# A nanobody against the ATP synthase epsilon subunit

Target, F0F1 ATP synthase subunit epsilon from Peptacetobacter hominis: MKGGEIMRDSLHVKIMTPDRIFFEGESESVTVKTGGGDRQILLNRRPFSSKINPGIVKLKIDGKEKKLATAGGFINTEYKSVTIVTHYATWETEQA

Starting nanobody (VHH): EVQLVESGGGLVQAGGSLRLSCVASGIILSDFATAWYRQPPGNERDWVATILRDETDYADSVKGRFTVSRDNAKNTLYLQMNSLEPEDTATYYCWDFDKRIWGQGTLVTVSS

A model of the two together, with the target as the first chain:
Amino acid sequence: MKGGEIMRDSLHVKIMTPDRIFFEGESESVTVKTGGGDRQILLNRRPFSSKINPGIVKLKIDGKEKKLATAGGFINTEYKSVTIVTHYATWETEQA
Amino acid sequence: EVQLVESGGGLVQAGGSLRLSCVASGIILSDFATAWYRQPPGNERDWVATILRDETDYADSVKGRFTVSRDNAKNTLYLQMNSLEPEDTATYYCWDFDKRIWGQGTLVTVSS
Repeated sequence: MKGGEIMRDSLHVKIMTPDRIFFEGESESVTVKTGGGDRQILLNRRPFSSKINPGIVKLKIDGKEKKLATAGGFINTEYKSVTIVTHYATWETEQA
Repeated sequence: EVQLVESGGGLVQAGGSLRLSCVASGIILSDFATAWYRQPPGNERDWVATILRDETDYADSVKGRFTVSRDNAKNTLYLQMNSLEPEDTATYYCWDFDKRIWGQGTLVTVSS
């Protein structure tokens, strides 16, 4: 058995800033803001790349939605992976 | 070995122009996102511009004055800087998001 095998129903997501990998992990989906509106990325969809607008990026991890804010940037997708590059990202927490 | 080498910096008077180059080896710049950052004296490193494929984005402070581009045949990223201001004085760095490496930087000094 090969180590590191990923669940078939999840995307490998990497969100990068210049100083670090902000997040790397598995997600069921990724939603980003584009010029044409929100776009949801799912497993095994056609690859694309696009500029993303400043705003909220949504991940679905272990059945729970996680949100982070970015200053915009770029998204690149493959069939089983998503990479977001941005110059600034922060988790959206403590919304009281 | 993966390397990014910036060049083209120097002393220029306000209103002038410079073109910076970032030559890559050990990676192919056209396959992923590459960016320019700058570090003004005594300050933190600031984002300037990013290119991914044919898409570009710029910091508000440089929009309309700076243009990022890439020559795939030369595996080189460029930053064309026009209408330079003293506030543009900084060490300019090339950054590759895939390999997560910086170049050594090239100093740009804009005099009044």

## The site

The site combined strands of the target with the loops at P18–D19, G73 and H87. At one side, the binder's Y37, W95, F97 and W102 gathered around the target's P18, while R100 lay against M16. The binder's F32 and F97 met V85, and W47 met H87. At the other side, CDR2 covered the target's F74 with T50, L52 and E55, and paired D57 with K51.

All structures and binding effects described here were predicted by computation, and none was measured in a laboratory. Residues are numbered sequentially along each chain, not by an antibody scheme. Each variant carried one substitution in the template, meaning the best design up to that point.

## CDR2 at the target's K51

The first variant was D57A. The binder's aspartate had rested against the target's K51 and formed a salt bridge with it. The substitution weakened predicted binding, and the binder could no longer be placed reliably on the target. Alanine has no charge to offer the lysine, so loss of the ion pair was the likely cause.

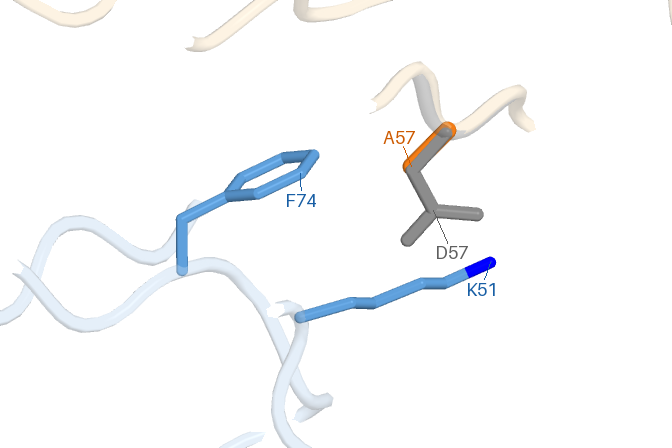
D57A laid onto the earlier design's pose near K51 and F74, with the old side chain gray, the new one orange and the target's residues blue. Dashes in these pictures mark polar contacts in a single prediction; a bond that most other predictions lack is treated as absent in the text.

D57K reversed the charge of the same salt-bridging aspartate. With it in place, predicted binding fell steeply, again without a trustworthy pose. A lysine facing the target's K51 would replace attraction with repulsion, which could explain why it cost more than alanine. The template kept D57.

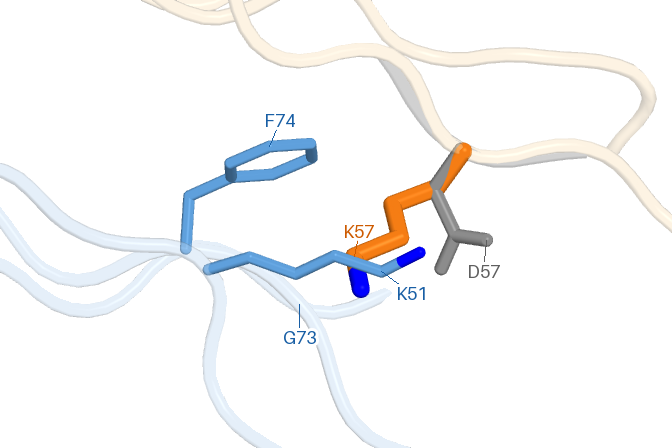
D57K laid onto the earlier design's pose, with the target's K51, G73 and F74.

## CDR3 between the target's M16 and T86

R100I put a short, branched hydrophobic residue in place of the arginine that lay against the target's M16. In a word, the prediction was worse. No dependable binding geometry emerged, so any explanation was tentative, but isoleucine may have lacked the reach and flexibility of arginine.

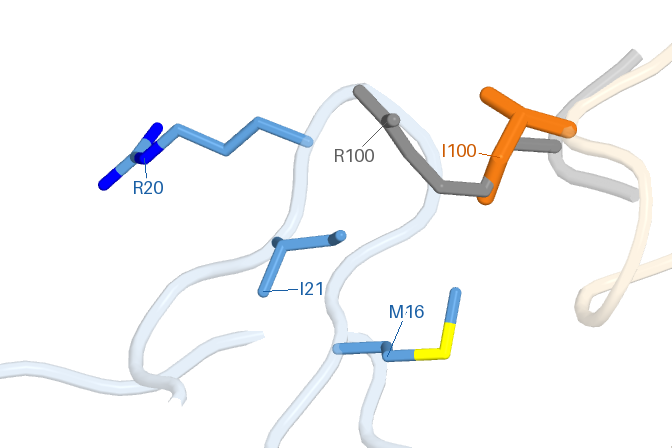
R100I beside the target's M16, R20 and I21.

F97Y added a hydroxyl to the ring that sat against the target's P18 and V85. It left the binder's modelled hold tighter than the template's. The tyrosine kept those contacts, also touched M16 and T17, and hydrogen-bonded to the backbone of T86. The binder's R100 meanwhile gained hydrogen bonds to the backbone of P18 and R20. The hydroxyl probably anchored the ring and helped seat the loop around it. This variant became the template.

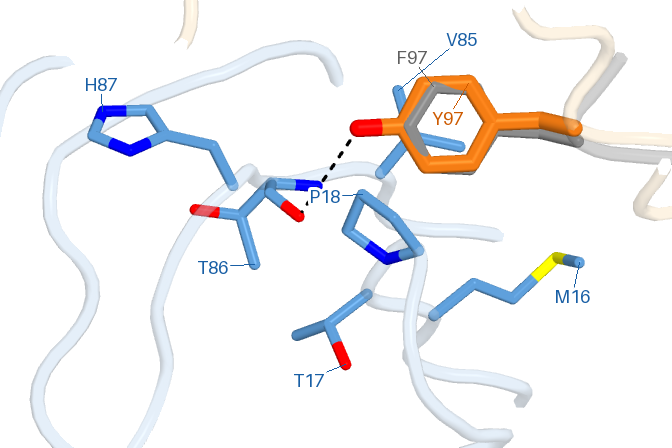
F97Y among the target's M16, T17, P18, V85, T86 and H87.

Y97Q exchanged that tyrosine, with its packing on the target's M16, T17, P18 and V85 and its bond to T86, for a flexible amide. The variant was predicted to be far inferior to the template, and its position on the target was uncertain. Glutamine can form hydrogen bonds, but presumably could not replace the broad, rigid face of the ring.

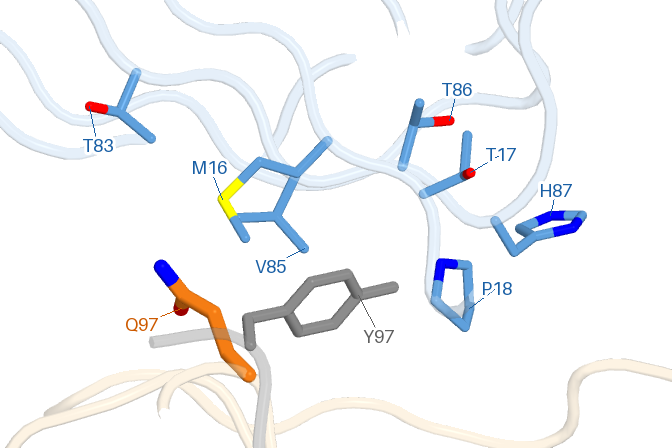
Y97Q with the target's M16, T17, P18, V85 and T86.

R100L came next. In this template the arginine lay along the target's M16, R20 and I21 and hydrogen-bonded to the backbone of T17, P18 and R20. The substitution weakened computed binding. Leucine touched only M16, and the binder's Y97 lost its bond to T86. Like isoleucine, it seemed too short or too branched to lie along this stretch, and it offered no hydrogen bonds in return. R100 stayed.

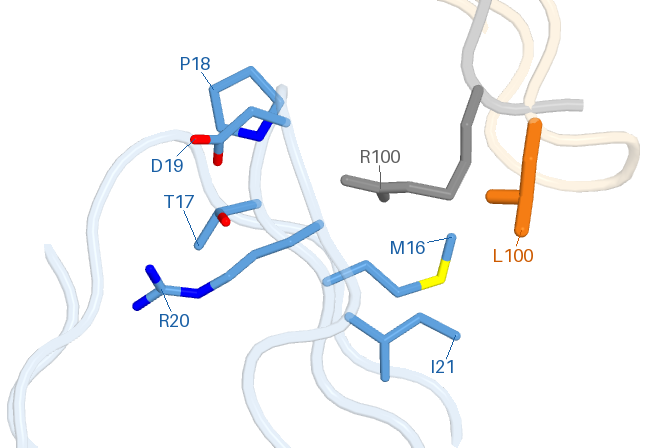
R100L against the target's stretch from M16 to I21.

## CDR1 and CDR3 around the target's V85 and M16

A33Y placed a large ring where a CDR1 alanine had touched the target's V85. With the tyrosine in place, predicted binding fell. The new side chain reached F74, N76 and V85 and hydrogen-bonded to the backbone of N76. However, the binder's F32 lost T83 and V85, and its E55 lost a hydrogen bond to the backbone of K51. The ring apparently made its contacts by displacing other parts of the binder, so the template retained alanine.

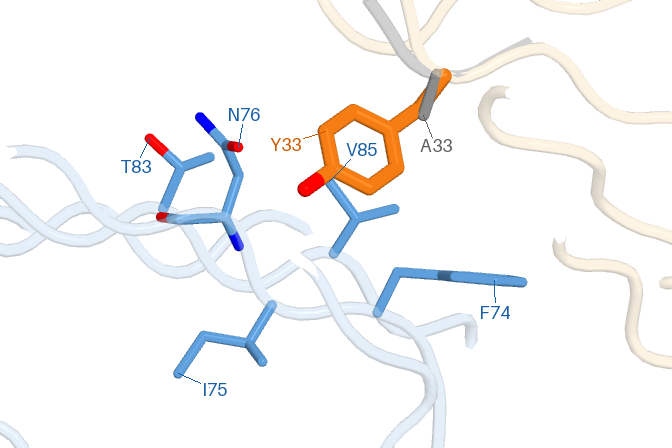
A33Y near the target's F74, I75, N76, T83 and V85.

R100M replaced the arginine, with its packing on the target's M16, R20 and I21 and its backbone hydrogen bonds, by an uncharged chain. The computed verdict, in a word, was better. Methionine gave up those bonds but kept the packing and added D19. The binder's W102 now touched D19 and hydrogen-bonded to it, although Y97 lost contact with P18.

Methionine is unbranched and flexible like arginine, which may have let it follow a surface that isoleucine and leucine could not. Removing a positive charge beside the target's R20 may also have helped. M100 was carried forward.

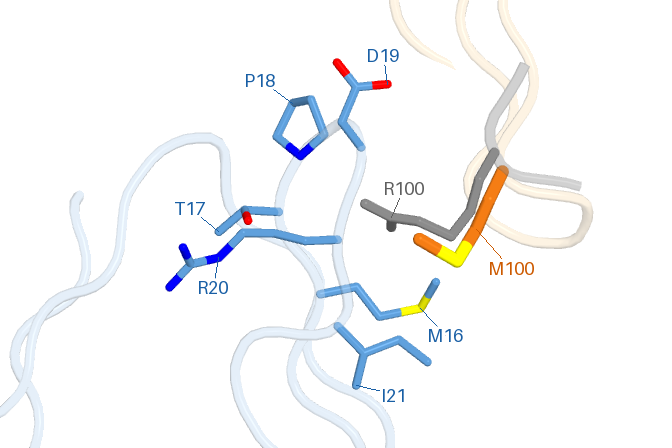
R100M alongside the target's M16, T17, P18, D19, R20 and I21.

M100Y put an aromatic ring in place of the methionine lying across the target's M16, D19, R20 and I21. It left the predicted hold much looser than the template's. Tyrosine still met M16, R20 and I21 and hydrogen-bonded to the backbone of R20, but it lost D19, and the binder's W102 lost its hydrogen bond to that residue. A stiff, bulky ring probably disturbed the fit around D19, though the contacts only partly explained so large a drop.

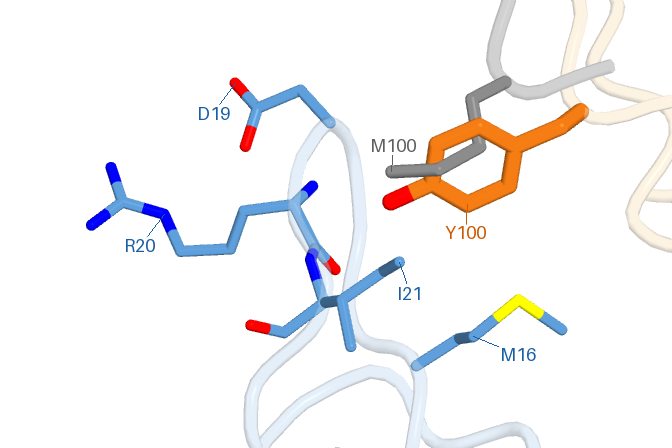
M100Y with the target's M16, D19, R20 and I21.

Y97F removed the hydroxyl from the tyrosine, which now packed against the target's M16, T17 and V85 and bonded to the backbone of T86. The variant was modelled as inferior to the template. Phenylalanine preserved the packing and lost only the hydrogen bond, which pointed to that bond as the source of tyrosine's advantage. The template kept Y97.

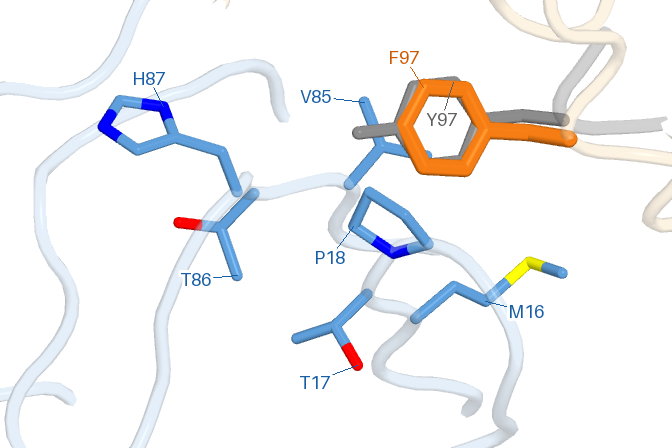
Y97F among the target's M16, T17, P18, V85, T86 and H87.

## The CDR loops along the target's strands

R53T shortened a CDR2 arginine that hydrogen-bonded to the target's S49 and N76. This weakened predicted binding. Threonine made no lasting contact with the target. Although it is polar, it was presumably too short to reach either partner, and R53 was retained.

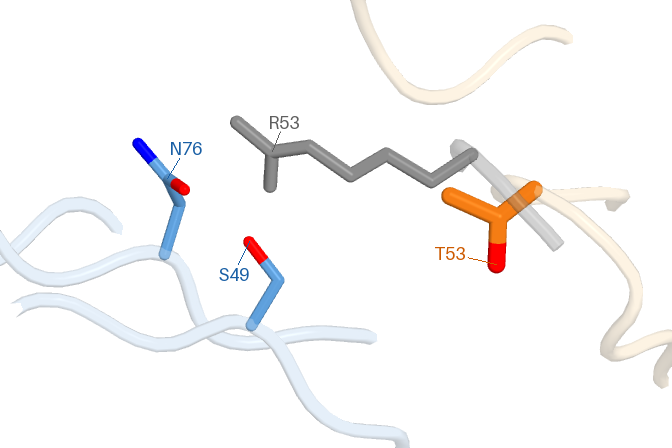
R53T with the target's S49 and N76.

Y97R put a long, charged side chain in place of the ring that met the target's M16, T17 and V85 and bonded to T86. With arginine there, computed binding dropped sharply, and no convincing pose was found. As with glutamine, the ability to donate hydrogen bonds seemed insufficient without an aromatic ring. Burying a charge beside methionine and valine would probably have added a further cost.

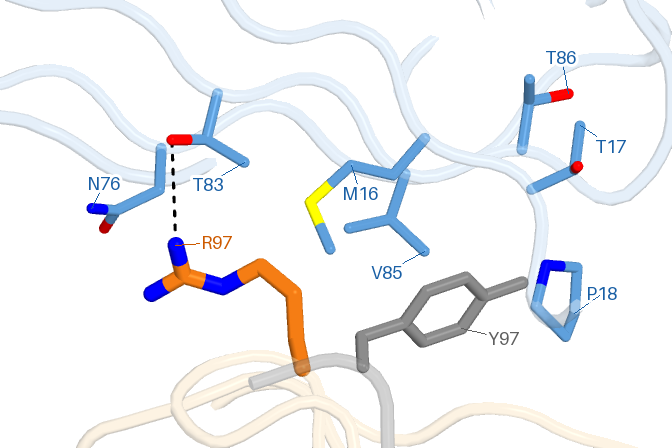
Y97R near the target's M16, T17, P18, V85 and T86.

F32L exchanged the CDR1 ring resting on the target's N76, T83 and V85 for a smaller aliphatic side chain. Put in one word, the predicted result was worse. Leucine had no consistent contact with the target, suggesting that hydrophobicity alone was not enough and that the size and flat shape of phenylalanine mattered. F32 stayed.

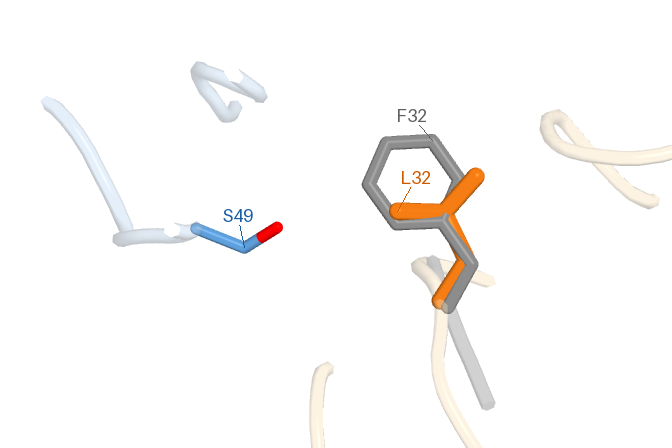
F32L with the old binder laid onto the new pose, showing the target's S49.

L52F enlarged a CDR2 leucine that touched the target's F74. It left the computed hold tighter than the template's. Phenylalanine kept F74 and extended to N76, while the binder's F32 gained contact with M16. The larger ring probably covered this part of the strand more fully and made a good partner for the aromatic F74. This variant became the template.

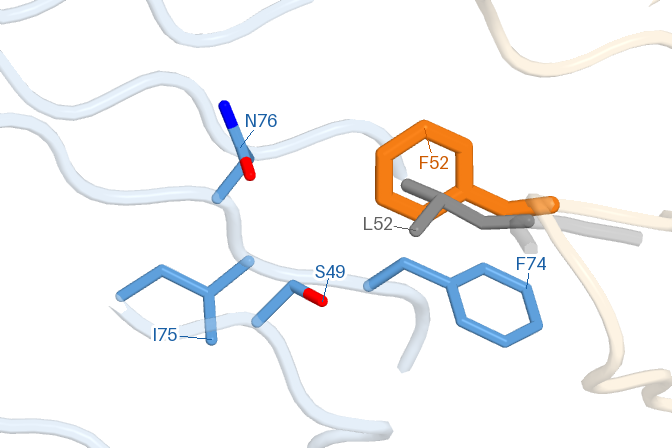
L52F beside the target's S49, F74, I75 and N76.

Y97F was then tried in the template containing F52, where the tyrosine still met the target's M16, T17 and V85 and bonded to T86. The variant was predicted to be inferior to that template. The ring's packing survived, but the hydrogen bond disappeared and the binder's E55 lost contact with F74. Seeing the same result in a different background strengthened the case for the hydroxyl, and Y97 remained.

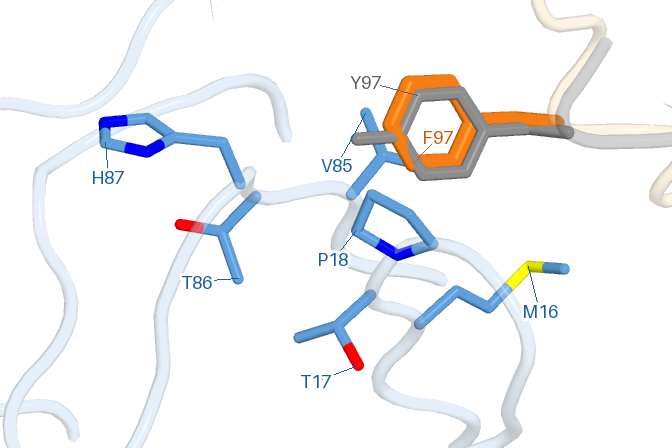
Y97F in the F52 background, with the target's M16, T17, P18, V85, T86 and H87.

E55M replaced a CDR2 glutamate that touched the target's F74 and hydrogen-bonded to the backbone of K51. The substitution strengthened predicted binding. Methionine lost the hydrogen bond, kept F74 and settled against S49 and S50. A neutral chain of similar length likely suited the edge of the F74 ring better than a carboxylate, which is costly to take out of water. M55 was carried forward.

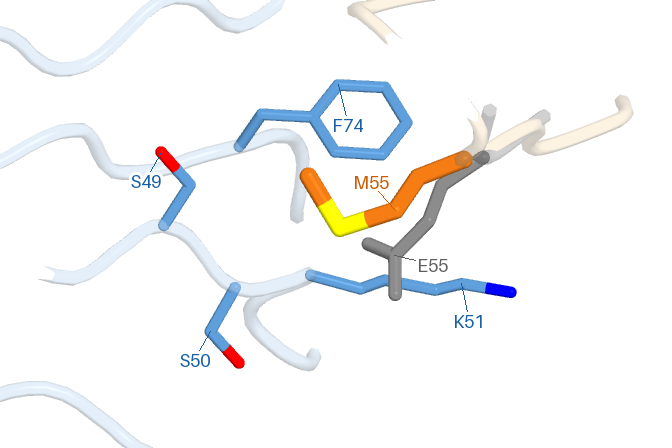
E55M against the target's S49, S50, K51 and F74.

D54G removed the side chain of a CDR2 aspartate that had no stable contact with the target. With glycine in place, predicted binding stayed about level. Glycine made no lasting contact either, consistent with a position that contributed little to the interface. The template kept D54.

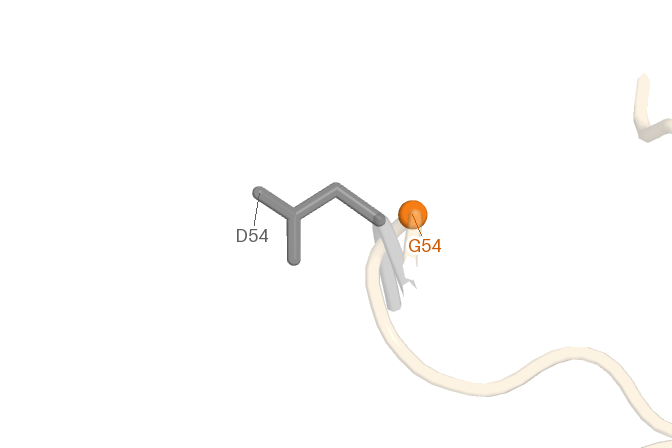
D54G, with no target residue close enough to be drawn.

## The whole interface

The best design combined L52F, E55M, F97Y and R100M. It was predicted to bind far better than the starting nanobody, and its interface was modelled with confidence.

Final sequence: EVQLVESGGGLVQAGGSLRLSCVASGIILSDFATAWYRQPPGNERDWVATIFRDMTDYADSVKGRFTVSRDNAKNTLYLQMNSLEPEDTATYYCWDYDKMIWGQGTLVTVSS

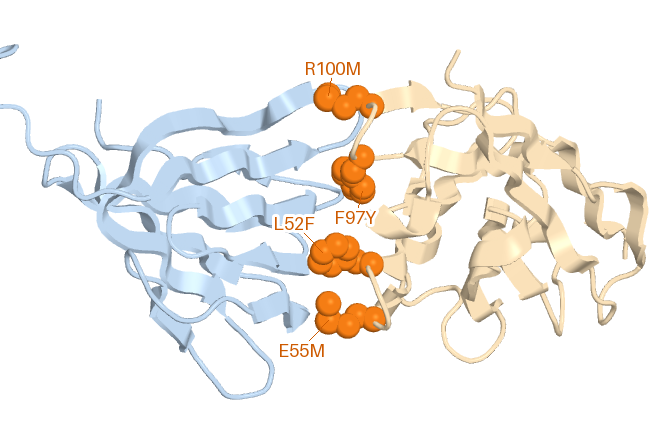
The whole final complex, with the target pale blue, the binder pale orange and the side chains that differ from the start as orange spheres.

## What this target wants

In CDR3, the predictions favored tyrosine at binder position 97, with its ring against the target's M16, T17 and V85 and a hydrogen bond to the T86 backbone. At position 100 they favored slender, flexible methionine along M16, D19, R20 and I21. The binder's Y37, W95 and W102 surrounded P18, W102 bonded to D19, and W47 met H87, although none of these binder positions was varied.

In CDR2, the predictions favored covering the target's F74 with phenylalanine at 52 and methionine at 55. Around that packing, they favored keeping aspartate at 57 for K51 and a long hydrogen-bond donor, arginine, at 53 for S49 and N76. Position 54 tolerated glycine. In CDR1, they favored phenylalanine at 32 and a small residue at 33, both against V85.

The changes to avoid, according to the predictions, were losing the ring or hydroxyl at 97, placing branched or aromatic side chains at 100, removing or reversing the charge at 57, and shortening 32 or 53. Tyrosine at 33 and at 100 each made a new hydrogen bond and still fared worse, so added bulk was favored only where the neighboring contacts survived it.